The surface this binder covers on inorganic pyrophosphatase from Chitinophagaceae consists of a helix bearing both nonpolar and polar side chains, the loops around it and a small piece of strand. The binder is a 72-residue miniprotein that meets it with two helices and adjoining loops.

Target sequence: MYVLHPWHGGHYGTNAPAQVNALIEISQGSRAKYEIDKVTGLLKLDRVIYSSFHYPVNYGFIPKTLGEDNDPLDILVICSESIQPLCLVEAKVIGNMQMIDNGEKDDKIIAVASKDPSVNHTSEIGDLPPHFFAVLRNYFEQYKVLENKKVLIDEFQDKATAFRIINDSIERYAQRFPEHTQNK

Starting binder: SEEKERLYKRSESLFERFLKFLEEPDLDDPEYLDRRDRLFMKQFEAFLAIFQRGPDYDKAREILDEIEELLN

Predicted structure:
Amino acid sequence: MYVLHPWHGGHYGTNAPAQVNALIEISQGSRAKYEIDKVTGLLKLDRVIYSSFHYPVNYGFIPKTLGEDNDPLDILVICSESIQPLCLVEAKVIGNMQMIDNGEKDDKIIAVASKDPSVNHTSEIGDLPPHFFAVLRNYFEQYKVLENKKVLIDEFQDKATAFRIINDSIERYAQRFPEHTQNK
Amino acid sequence: SEEKERLYKRSESLFERFLKFLEEPDLDDPEYLDRRDRLFMKQFEAFLAIFQRGPDYDKAREILDEIEELLN
Repeated sequence: MYVLHPWHGGHYGTNAPAQVNALIEISQGSRAKYEIDKVTGLLKLDRVIYSSFHYPVNYGFIPKTLGEDNDPLDILVICSESIQPLCLVEAKVIGNMQMIDNGEKDDKIIAVASKDPSVNHTSEIGDLPPHFFAVLRNYFEQYKVLENKKVLIDEFQDKATAFRIINDSIERYAQRFPEHTQNK
Repeated sequence: SEEKERLYKRSESLFERFLKFLEEPDLDDPEYLDRRDRLFMKQFEAFLAIFQRGPDYDKAREILDEIEELLN
């Protein structure tokens, strides 16, 4: 069986930036950090997290996007279920978490699973209590401290900002990989 | 609703206690990292139970009780 490269062969969705396709790399509740190997497109075990740290939400990327850090744009998908790696999820964008990771900006889009009726009533960050985001901030900051890295959560941004980030990442990808964007 | 707001306030109060737990790590306790990780996950589970469509307030209360027990 042949598997397409999820980053270059997947698509960000026809209703982007408001709704995007998210390709899940790390299931909610996982201690194993997986990521797509950029060369082969295979799911690769990056590491088992040294501490007993579990991912609090489903984590992945938006296909055919390129962040300022030369990686696909990351996305956190809130869902009532843990989502298997390599699963493609339609996600409604509600905002962005801006991080500074090793001195570089690293945006993480925040979204809810569109096909999960338990959460799909959520449309913006303000629909969630502010301390939810404080818990999320502390999670990521604690994760990197244990690996002797410094990660600072700069701010949580609204969906208008997230839309701009997504659109910029789509354009950046198209400029960098024109051979992958001509089959519209 | 009043019950959703009460549960969010309780969750926030327990999070403030959790911040002290994080600031004062007990590295001599072999269970510390497991308790920390369970506390993070249970807080996210409680949020989901409270904010989801058709909230499950009984489940949320049970999870918040478990968080409080883990902090004690």

However plausible they look, all structures and binding effects here are computed, not measured. Each variant is compared with its parent, the best design so far. Mutations are always in the binder, and target residues are identified as such.

## Positions 8, 51 and 53

What does Y8E+F51H+R53P do? It scores far below the parent. Y8, in the first helix, lay against target P129 and H131, while F51 and R53, around the second helix's end, hydrogen-bonded to the target's P117–H121 loop. The variant cannot be placed reliably, but proline lacks a backbone NH and may disrupt that pairing.

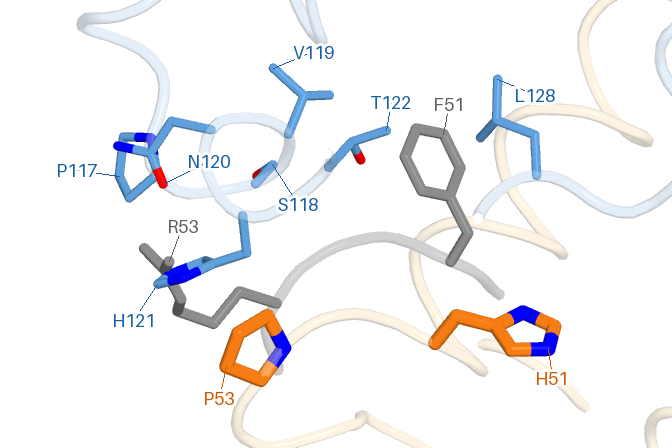
R53P and F51H near target P117–T122 and L128, with old side chains gray, new ones orange and target residues blue. In every panel, a dashed line is a polar contact in that particular model; the text follows the consensus of the predictions, so the two can differ.

## Positions 22, 44 and 53

How does L22Q+F44A+R53L fare? It is predicted to be very harmful. F44, midway along the second helix, nestled among target P56, F132, V135 and L136; alanine reaches only the proline, probably leaving a cavity. L53 loses hydrogen bonds to target P117 and N120, although Q22 gains one to target N138.

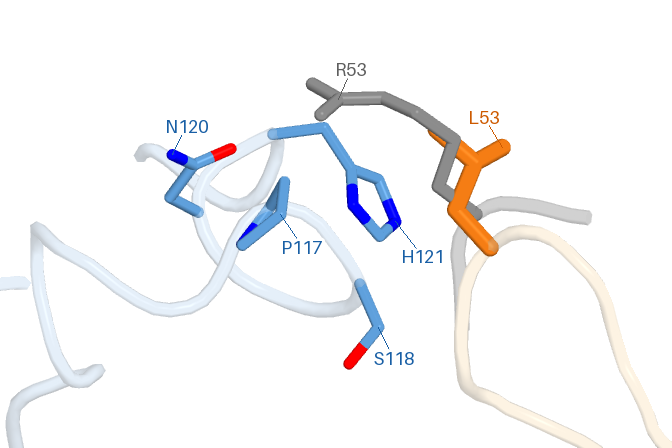
R53L beside target P117, S118, N120 and H121.

## Positions 37 and 52

Where does D37S+Q52H land? Far behind the parent in the prediction. S37, in the second helix, keeps aspartate's hydrogen bond to the backbone of target S52 but trades target F53 for H54. H52 touches target S118 as glutamine did. These modest shifts do not clearly explain the drop.

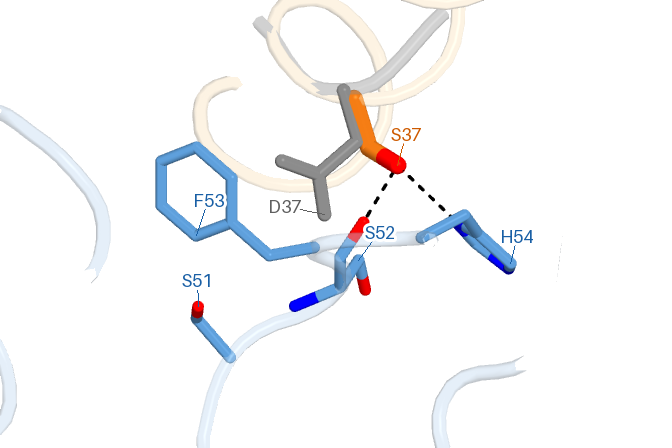
D37S with target S51–H54.

## Positions 27 and 48

What about L27Y+L48F? The pair scores above the parent and is carried forward. Loop residue L27 had no lasting contact, whereas tyrosine hydrogen-bonds to target Q142 and leans on V145. F48 exchanges target S80 for the more hydrophobic I78, C79 and V119. Either ring's extra reach could account for the gain.

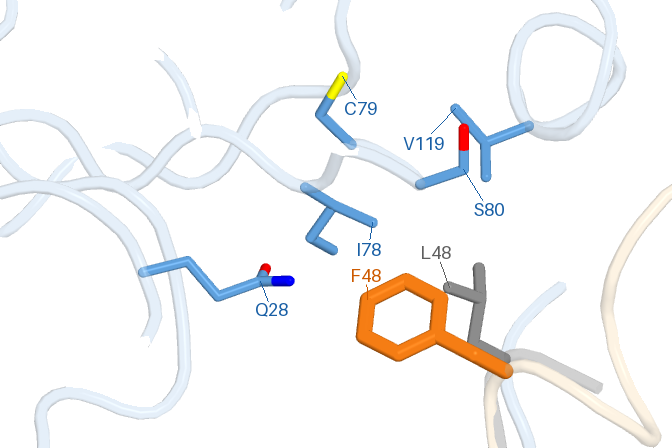
L48F among target Q28, I78–S80 and V119.

## Positions 19 and 44

Does L19F+F44M help or hurt? It is predicted to be strongly harmful. Position 19 only grazes target N138 before and after. Methionine keeps most of F44's partners but misses target L136, suggesting a poorer fit than the ring. Y27 also loses its contacts.

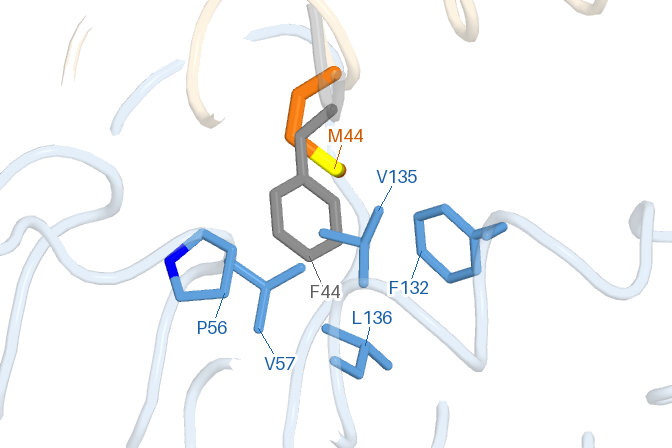
F44M with target P56, V57, F132, V135 and L136.

## Positions 12 and 40

What follows from E12Q+F40L? The variant scores far below the parent. F40, on the second helix, spanned target F53, V135, N138, Y139 and Q142; leucine retains only the tyrosine, apparently too small to bridge loop and helix. Position 12 also loses a backbone hydrogen bond to target H131, so the blame may be shared.

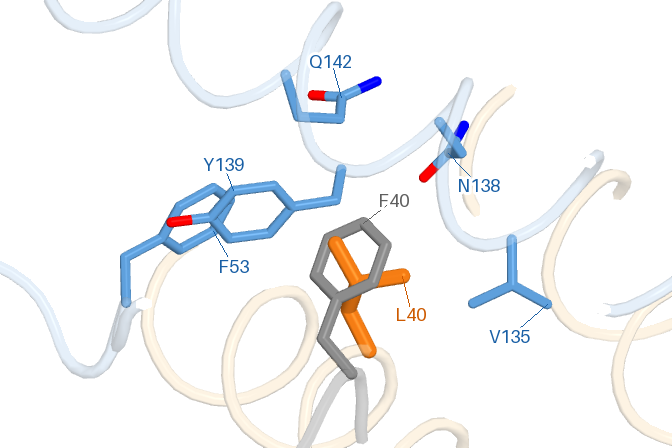
F40L facing target F53, V135, N138, Y139 and Q142.

## Positions 47, 51 and 53

How does F47V+F51Q+R53F compare? It comes out far behind in the prediction. V47 no longer reaches target V135, and Q51 retains only target L128. F53 in the binder merely brushes the loop that arginine held with hydrogen bonds. Any of these losses could matter.

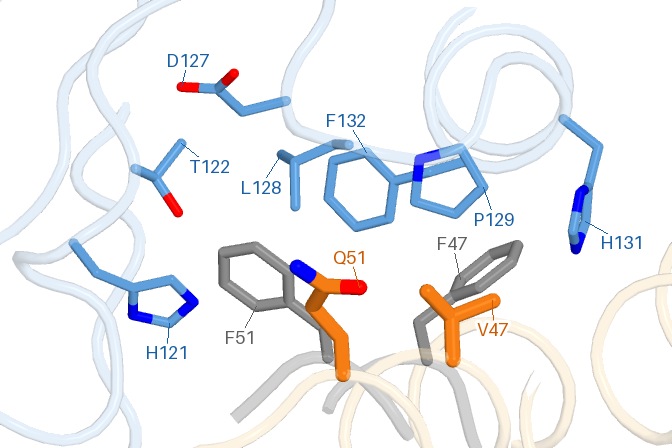
F51Q and F47V near target H121, L128, P129, H131 and F132.

## Positions 32, 43 and 52

What is the effect of Y32W+Q43F+Q52P? It is predicted to be helpful, and all three mutations join the parent. Proline, just past the second helix, adds target V119 to the existing contact with S118 and may stiffen the binder's loop. F43 meets target V135 as glutamine did, and W32 only skims target Q142. Their contributions cannot be separated.

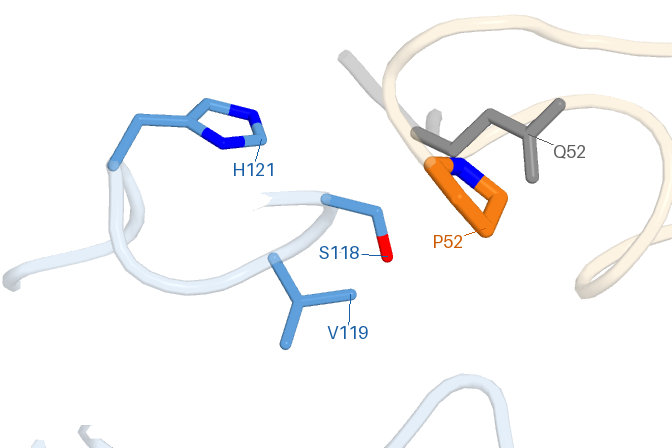
Q52P beside target S118, V119 and H121.

## Positions 15, 44 and 47

And F15W+F44L+F47W? This variant scores far below the parent. The three phenylalanines lined the target from L128 to Y139. No dependable bound structure emerges, so crowding by the tryptophans and a gap left by leucine are only guesses.

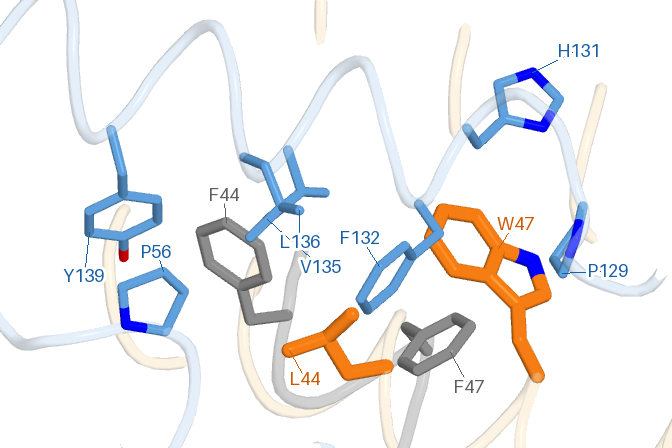
F44L and F47W with target P56, P129, F132, V135 and L136.

## Positions 19, 36 and 40

What happens with L19Q+R36L+F40R? The prediction puts it far behind. L36 keeps target F53 but loses arginine's hydrogen bond to target Q142. R40 bonds to target N138, yet brings a charge beside the target's F53, V135 and Y139, which is probably costly. Q19 makes no lasting contact.

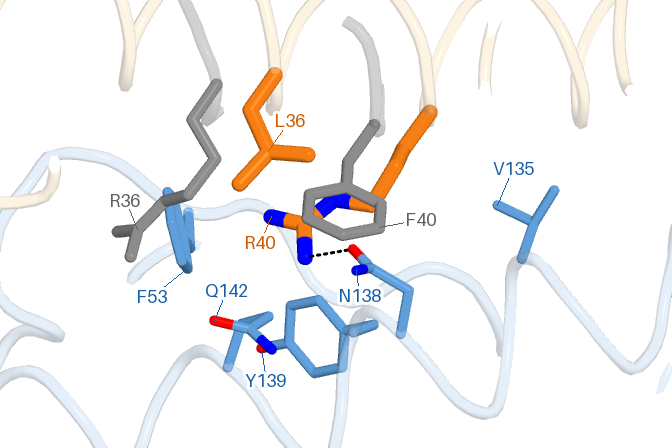
R36L and F40R against target F53, V135, N138, Y139 and Q142.

## Positions 12, 22 and 43

Is E12L+L22I+F43E a gain or a loss? It is predicted to be very harmful. The three positions still touch target H131, Q142 and V135 respectively, so contacts explain little. One possibility is that glutamate's charge sits poorly against the target's valine.

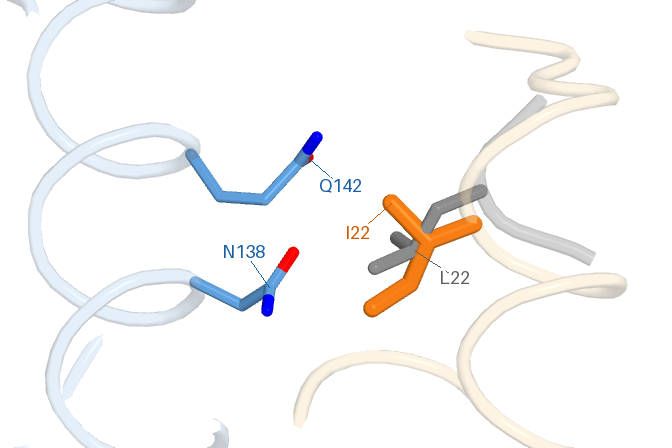
L22I next to target N138 and Q142.

## Positions 22, 51 and 52

How does L22I+F51Y+P52A turn out? It scores below the parent. Y51 gains a hydrogen bond to target T122, but both it and A52 lose target V119, while I22 stays on target Q142. The new bond may not repay the lost nonpolar contact.

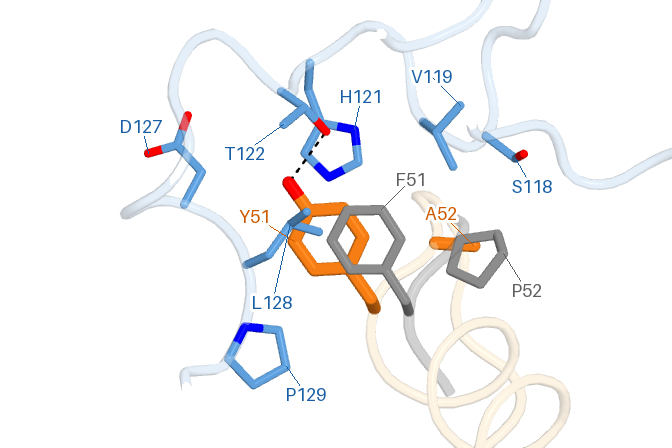
F51Y and P52A near target S118, V119, H121, T122 and L128.

## Positions 27, 36 and 51

What comes of Y27I+R36Y+F51Y? It finishes far behind in the prediction. Both Y27 and R36 hydrogen-bonded to target Q142, and neither replacement does: I27 rests on target L146, and Y36 bonds to target N138. Y51 again bonds to target T122. Depriving the target's glutamine of both partners is a plausible cause.

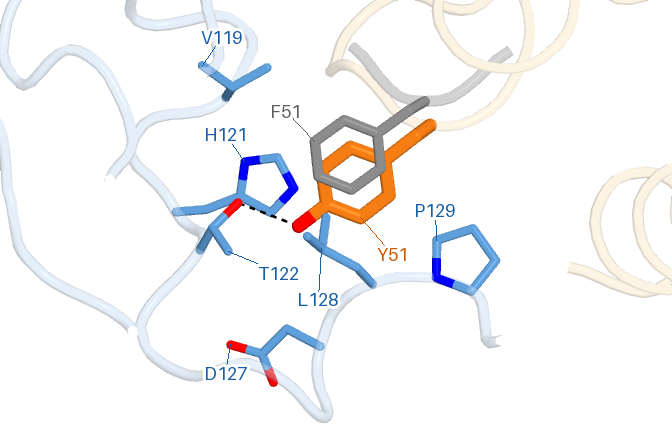
F51Y among target V119, H121, T122 and D127–P129.

## Positions 8, 15 and 51

Where does Y8L+F15V+F51I stand? It comes out ahead in the prediction and becomes the parent. L8 gives up tyrosine's packing but makes a backbone hydrogen bond to target H131. V15 keeps target V135 and picks up H131, while I51 shifts from target V119, T122 and L128 to P129. Smaller side chains may let the helices settle differently, since F40 now reaches target V135 and F47 target H131.

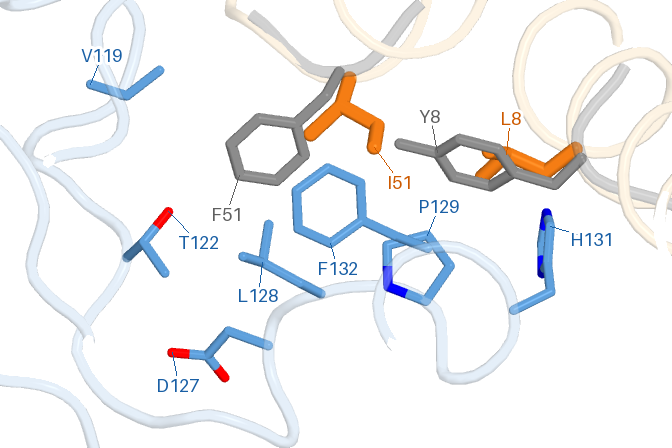
F51I and Y8L with target V119, T122, L128, P129 and H131.

## Positions 15, 36 and 44

What does V15T+R36I+F44S bring? It is predicted to be harmful. T15 keeps valine's partners, but I36 loses target Q142. S44 hydrogen-bonds to the backbone of target P56 while abandoning target F132, V135 and L136, probably a poor exchange on so greasy a surface.

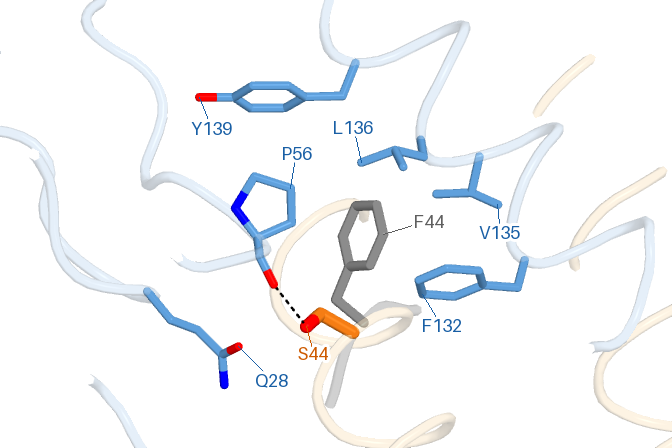
F44S near target P56, F132, V135, L136 and Y139.

## What this target wants

The best design carries Y8L+F15V+L27Y+Y32W+Q43F+L48F+F51I+Q52P and scores far above the start, with a confidently predicted interface.

Final binder: SEEKERLLKRSESLVERFLKFLEEPDYDDPEWLDRRDRLFMKFFEAFFAIIPRGPDYDKAREILDEIEELLN

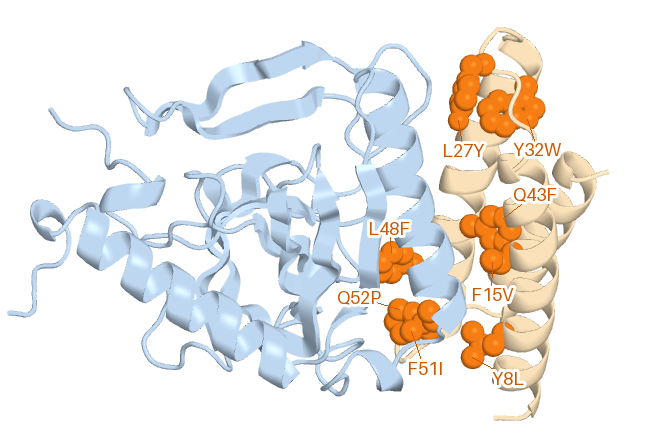
The final complex, with the target pale blue, the binder pale orange and side chains that differ from the start as orange spheres.

Because mutations always came in groups, lessons about single positions are inferences. The predictions favor an aromatic core on the binder's second helix: F40 bridging target F53 and the target helix, F44 against target P56, F132, V135 and L136, and F47 beside target H131 and F132. F48 extends this face to target I78.

Around that core, they favor hydrogen-bonding side chains: Y27 and R36 for target Q142, D37 for the target's S51–F53 loop, and R53 for its P117–H121 loop, with proline at binder position 52. Aliphatic residues suit binder positions 8, 15 and 51, at least in combination.

The changes to avoid, on these predictions, are replacing the core phenylalanines, putting charge at binder positions 40 or 43, and stripping target Q142 of its partners. Every variant with a polar side chain at binder position 51 also scores below its parent, even when that side chain makes a new hydrogen bond.